# Designing a minibinder for a Luteibacter peptidase S74 domain-containing protein

Target, the Luteibacter peptidase S74 domain-containing protein: MAIADERLMSNLREMTDCLPCVKALKPLRVFDKTTGRETIAIGAAASQACIPELISSGADGFQRLDYELLTVRLIGAVKTLADQVEALQAQVQGGGGTA

Starting binder: MDIKDIMKELVDAAAAMDDIVDDDDDDDDDLKKILKKIAKEAKKSIEKIVDKADKADEDGDEDDETILRKLAAGIAAVAAKVSKELDEVKKEIS

Predicted complex (target, then binder):
Amino acid sequence: MAIADERLMSNLREMTDCLPCVKALKPLRVFDKTTGRETIAIGAAASQACIPELISSGADGFQRLDYELLTVRLIGAVKTLADQVEALQAQVQGGGGTA
Amino acid sequence: MDIKDIMKELVDAAAAMDDIVDDDDDDDDDLKKILKKIAKEAKKSIEKIVDKADKADEDGDEDDETILRKLAAGIAAVAAKVSKELDEVKKEIS
Repeated sequence: MAIADERLMSNLREMTDCLPCVKALKPLRVFDKTTGRETIAIGAAASQACIPELISSGADGFQRLDYELLTVRLIGAVKTLADQVEALQAQVQGGGGTA
Repeated sequence: MDIKDIMKELVDAAAAMDDIVDDDDDDDDDLKKILKKIAKEAKKSIEKIVDKADKADEDGDEDDETILRKLAAGIAAVAAKVSKELDEVKKEIS
């Protein structure tokens, strides 16, 4: 279970580069051979290039992804998108200036 | 971090996107309309994905990993789409 209380943290730094990694992820509709069912997953190979710390290999040699920590990074990516909307809104509104 | 906490943070982040978009009238600027639409649709898409995950959590039909996997995949797809749409707006401004 990941920590969430800021009092248990040090060296707090906002993640500002999540969005390029999120764009590189490949959300896939797949057939899960272990269950015989279709599901949604994210390919570990694409994730390893950008966020390798979320990828682990089990003793069986199959890669796993920490979806809990990935979702935390996705919160950062959504916040980055909100900042981009704000910046673009200011540019569209500010374009009416007299200069 | 609990699944409920993650879902709340995603909704709060998406709400911040809509809060900075003015909804009070129909301005004539096409780019502003497009930007408002992108922000509103992004918020709605994120809320829908979170609501689906929340319902699955309540029903107990899926384990936490499956819920988180579907949530992450859905949000990643929306974020990539929105980023691409915002890039198009940037090009139109320049």

All structures and outcomes described here are model predictions, and none comes from an experiment.

1. L35Y, R69N and V82R together rank worse than the parent sequence, here the starting binder. In helix 3, R69 hydrogen-bonds to target T39 and the I40 backbone; the shorter asparagine gives up both and bonds to Y67 instead. Binder Y35 trades target V85 for V92, while R82 puts a charge against hydrophobic L81. Any of these could contribute.

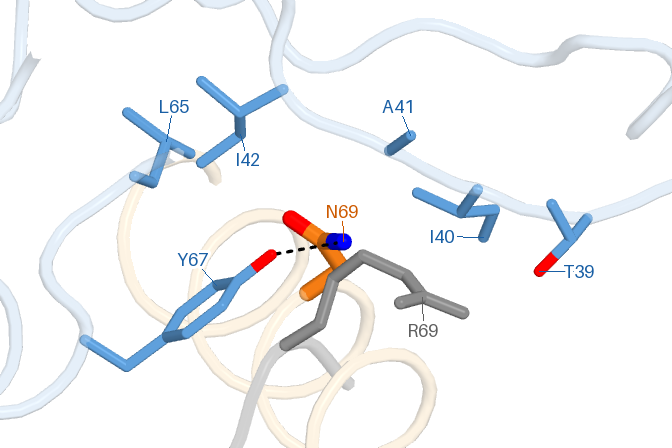
R69N beside target T39, I40 and Y67, with the old side chain gray, the new one orange and target residues blue. Here and below, any dashes link polar atoms that lie close in one sampled model; the text goes by what most predictions agree on, which may be fewer bonds.

2. With I46N, R69Y and A77S, the variant ranks far worse. No reliable complex is predicted, so only the old contacts offer clues. Asparagine replaces a hydrophobic partner for target V78, and tyrosine probably cannot reproduce the hydrogen bonds of binder R69. Position 77 only grazed the target.

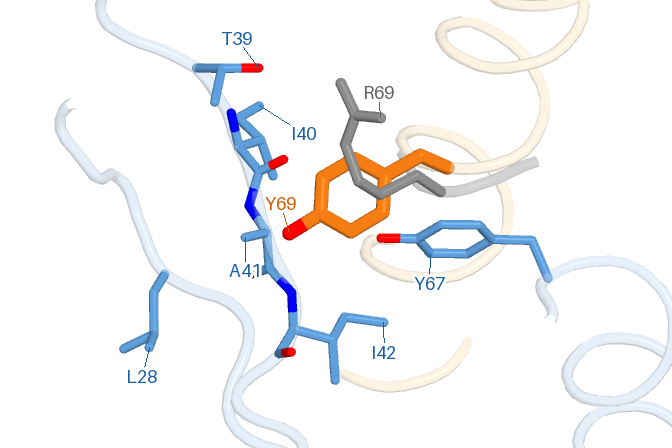
R69Y near target T39, I40 and Y67.

3. A14K, V89P and I93K rank far worse, and the binder's placement becomes uncertain. Proline at binder position 89 may disrupt helix 3, since it lacks a backbone NH, and lysine brings charge to where I93 met target V92.

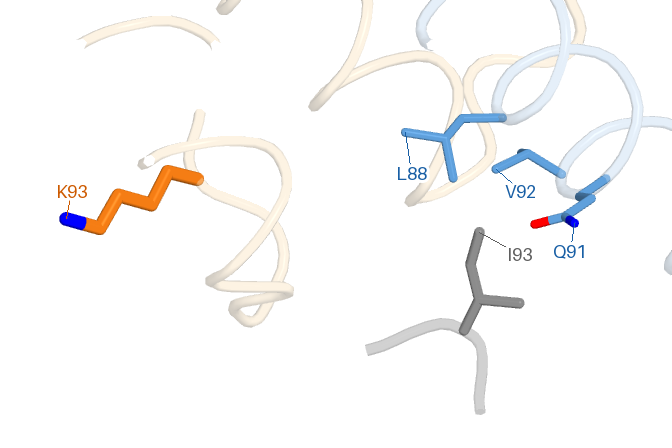
I93K overlaid on the parent's pose, with target L88, Q91 and V92.

4. The ranking hardly moves with A13S, K32Q and E65Q, so the parent sequence stays. Serine in helix 1 keeps target V78 but lets go of K79, Q32 settles against V92, and position 65 remains off the interface. These sites seem to tolerate mild polar substitutions.

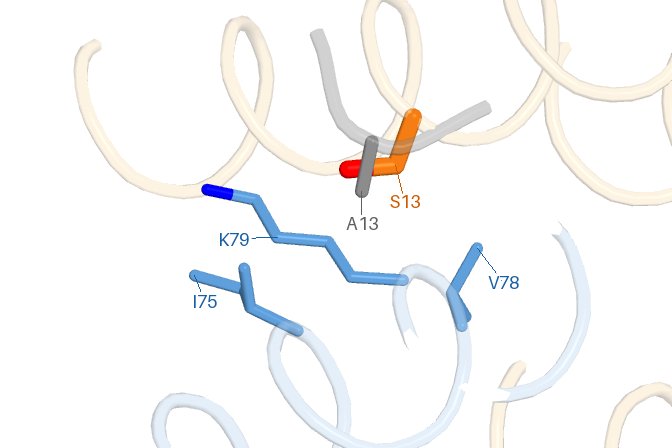
A13S next to target V78 and K79.

5. V89L and K90R rank level with the parent sequence and are not kept. Near the end of helix 3, leucine only brushes target L88, as valine did. Arginine rests on L88 like the lysine before it, probably through the aliphatic stem they share.

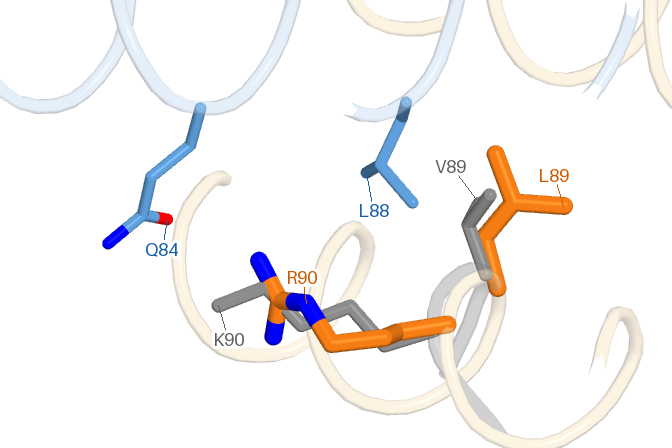
K90R and V89L with target Q84 and L88.

6. L71F with I75M makes no real difference and is set aside. Binder M75 preserves the hydrophobic contact with target L74, while F71, despite its size, makes less contact with T71 than leucine did. Added bulk here brings no evident benefit.

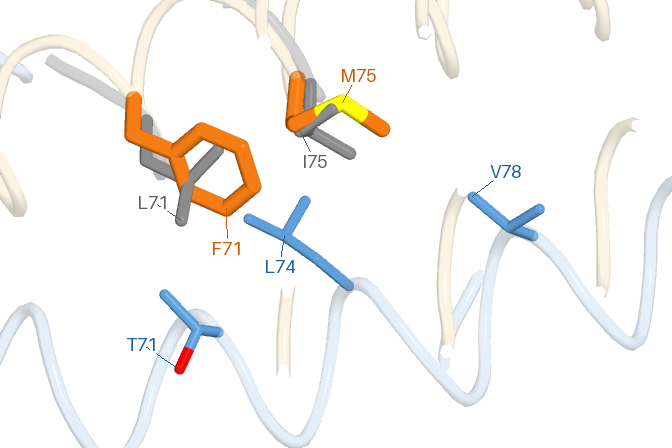
I75M and L71F facing target T71, L74 and V78.

7. A13P, A14L and D22E rank about the same, leaving the parent sequence in place. Proline is normally awkward within a helix, yet binder P13 still meets target V78 and K79 in the model. Neither L14 nor the loop residue E22 engages the target consistently.

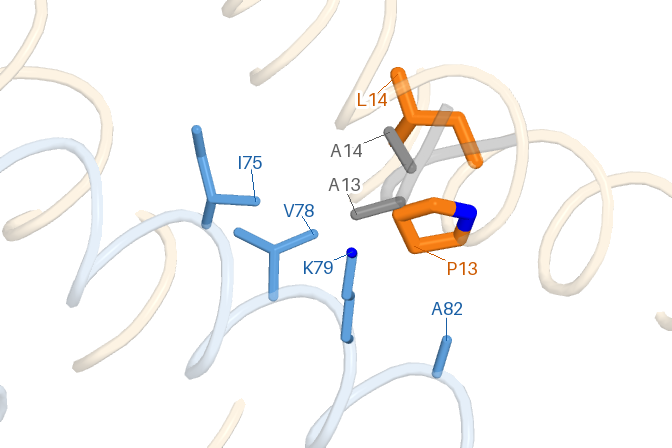
A13P and A14L alongside target V78, K79 and A82.

8. Combining A14L, L31A and L35F ranks far worse, with no dependable binding pose. A14L was tolerated in variant 7, so suspicion falls on helix 2. There alanine shortens the side chain that reached target V92, and a rigid ring replaces the leucine fitted against V85, L88 and Q89.

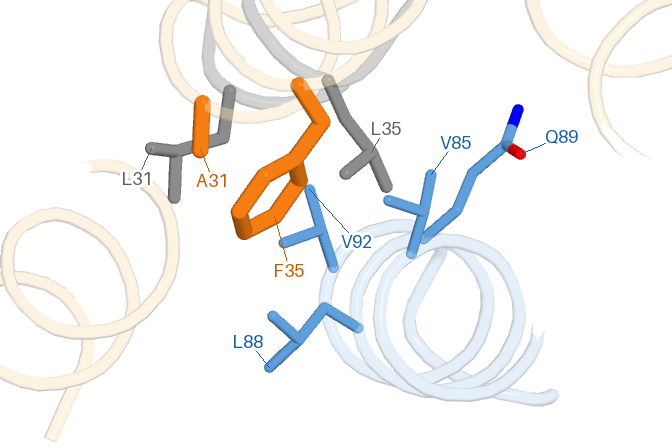
L35F and L31A with target V85, L88, Q89 and V92.

9. A73V and A76T rank better, and this variant becomes the parent sequence. Binder A73 reached only target I42, whereas valine also covers P27, I40 and A41. One turn along helix 3, threonine makes firm contact with L25 and I42. Both small branched side chains appear to fill space that alanine left open against the target's hydrophobic strands and loop, though their shares cannot be separated.

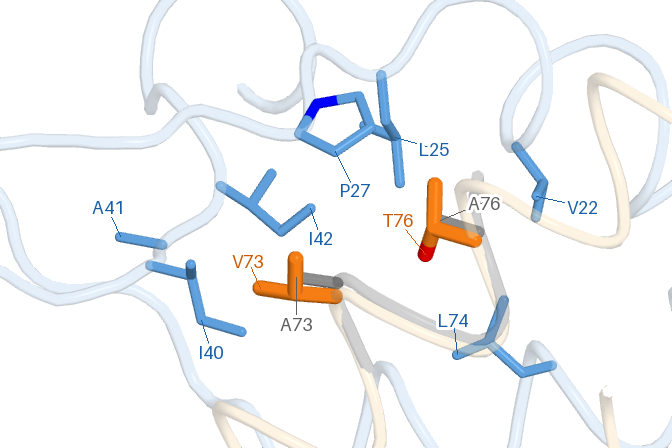
A76T and A73V among target L25, P27, I40, A41 and I42.

10. M1H, V73L and I93V rank worse than the new parent sequence. Leucine keeps valine's partners and adds target Y67, but binder T76 loses I42, perhaps because the longer side chain shifts the helix. The smaller V93 no longer reaches target V92, and the N-terminal histidine trades I75 for V72 and a backbone hydrogen bond to E68.

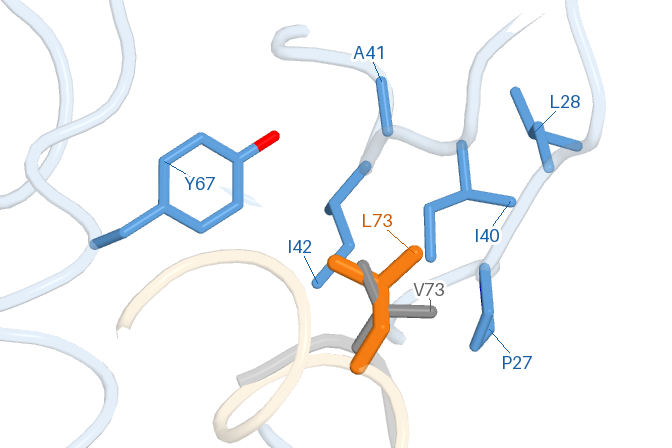
V73L against target P27, I40, I42 and Y67.

11. The pair I46S and A80D ranks worse. Serine in helix 2 abandons the contact with target V78, while aspartate, like the alanine it replaces, scarcely meets target K23 and forms no salt bridge. Together with variant 2, this suggests that binder position 46 needs a hydrophobic side chain.

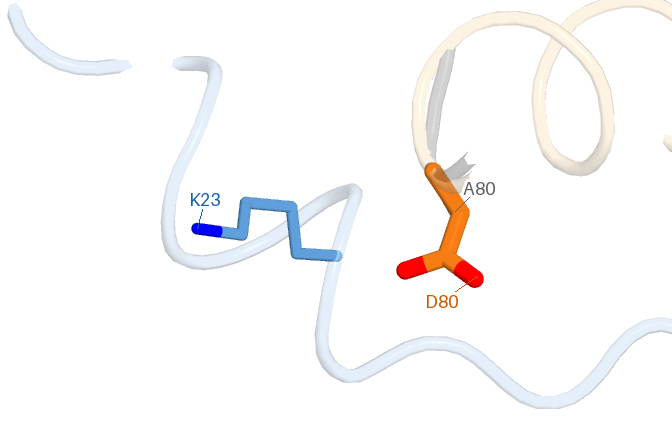
A80D near target K23.

12. A14L, R69L and A72M yield a variant that ranks far worse. Methionine spreads from target L70 onto Y67, T71 and L74, but leucine cannot make arginine's hydrogen bonds to T39 and I40. Binder M17 also loses target V85, while L14 stays peripheral. The missing bonds are a plausible cause, although methionine may also crowd the interface.

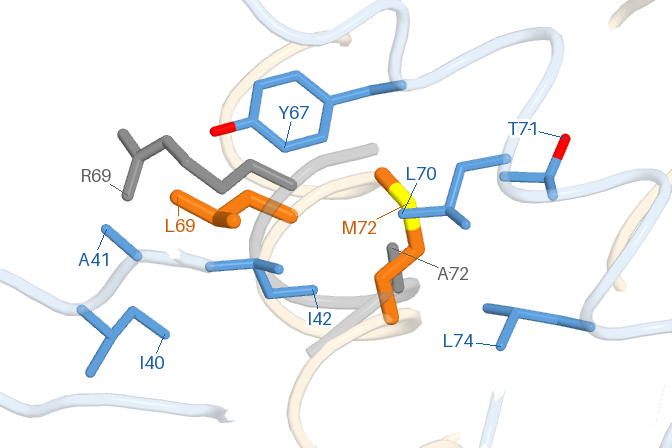
A72M and R69L with target I40, Y67, L70, T71 and L74.

13. L31M, I75L and V89T leave the ranking essentially unchanged and are dropped. Binder L75 takes over the packing on target L74. M31 loosens its hold on V92 and T89 leaves L88, suggesting that these contacts near the end of the target helix are dispensable.

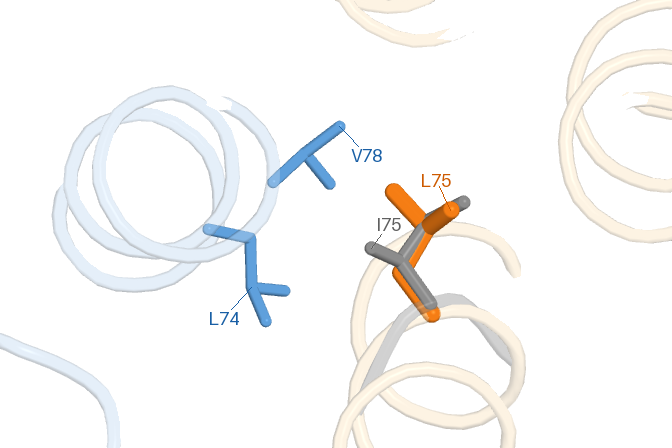
I75L beside target L74 and V78.

14. With I6R, G74N and I93L, the design ranks better, and all are carried forward. In helix 1, arginine keeps isoleucine's packing on target T71 and adds a hydrogen bond to it, while giving up V72. Binder N74 just grazes target I40, and L93 retains Q91 and V92. The new bond may help, as may replacing a flexible glycine in helix 3.

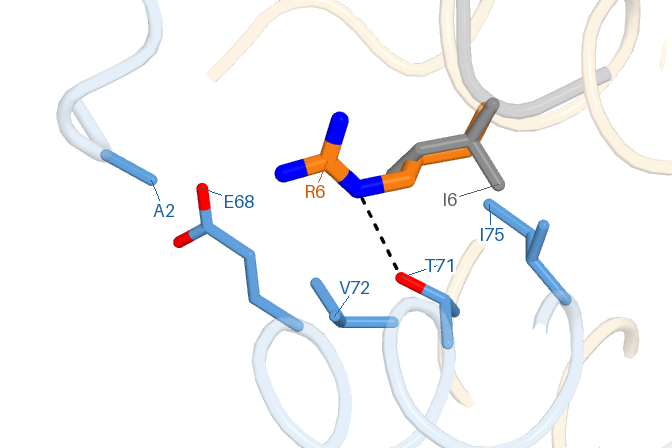
I6R with target T71, V72 and I75.

15. L35I and L93Y rank on a par with the parent sequence, which is retained. Binder I35 keeps target L88 and Q89 but loses V85. Tyrosine preserves the packing at position 93 and hydrogen-bonds to the backbone of target Q91. The loss and gain may cancel, or both may be minor.

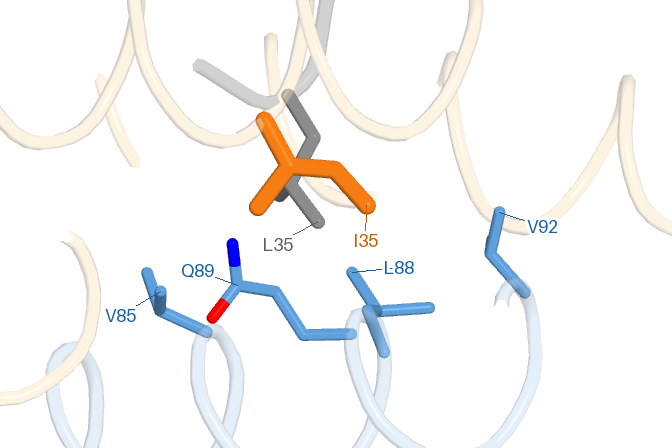
L35I near target V85, L88 and Q89.

16. K8R, I20A and A77I have no appreciable effect on the ranking and are not adopted. Binder A20 still touches target V85 and E86 but loses Q89, including a backbone hydrogen bond. I77 finds only P27, as alanine did, and R8 makes no lasting contact.

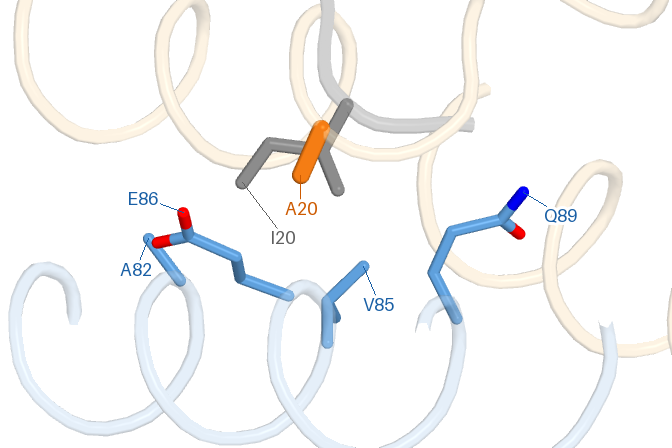
I20A with target V85, E86 and Q89.

17. I20A, D24K and D57L rank better and are kept. Binder A20 again meets target V85 and E86, and R6 picks up I75, but neither K24 nor L57 holds a contact with the target. Because I20A brought no gain in variant 16, the aspartate replacements may matter more, perhaps by easing charge repulsion within this acidic binder. The contacts do not settle it.

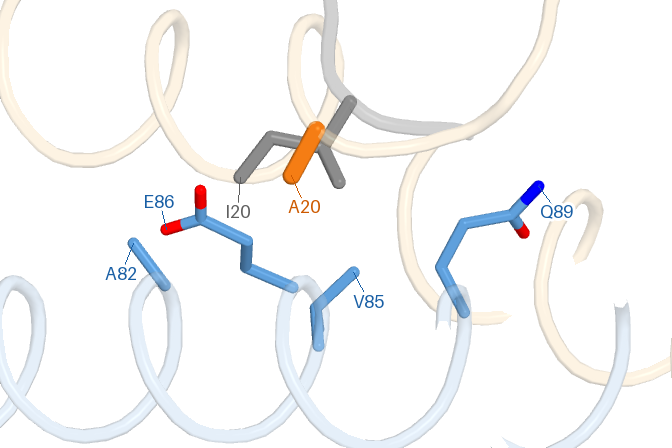
I20A beside target A82, V85 and E86.

Variant 17 is the best design overall, ranking far better than the start with a confidently predicted interface. It carries I6R, I20A, D24K, D57L, A73V, G74N, A76T and I93L.

Final binder: MDIKDRMKELVDAAAAMDDAVDDKDDDDDDLKKILKKIAKEAKKSIEKIVDKADKALEDGDEDDETILRKLAVNITAVAAKVSKELDEVKKELS

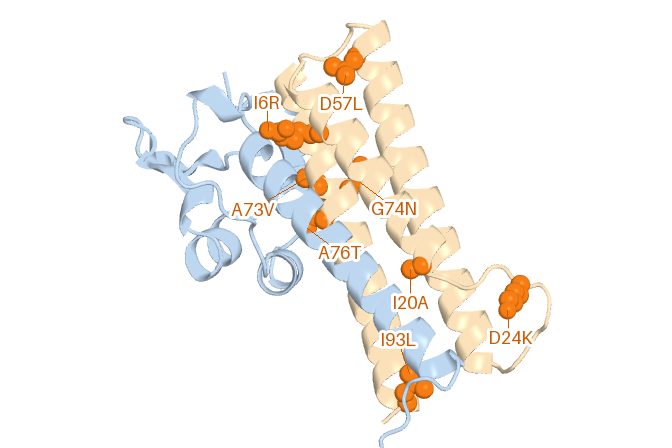
The final complex, with the target pale blue, the binder pale orange and side chains that differ from the start as orange spheres.

The predictions favor a binder that covers the target's long helix with mostly aliphatic side chains. Binder L10 and I75 meet target L74, I46 meets V78, V82 meets L81, and M17, L35 and L86 gather around V85, with L93 reaching V92. Against the target's L25, P27 and I40 to I42, modest branched residues are preferred, namely valine at binder position 73 and threonine at 76.

The favored polar contacts are binder R69 with target T39 and the I40 backbone, and S83 and D87 with K23, though the latter pair was never varied. Arginine also suits position 6, beside target T71.

The models argue against replacing R69, making position 46 polar, putting an aromatic ring at 35 or proline at 89, and enlarging 72 or going beyond valine at 73. Each of these came with other edits, so the warnings are inferences, best supported at positions 69, 46 and 35, where different substitutions recur in poorer variants.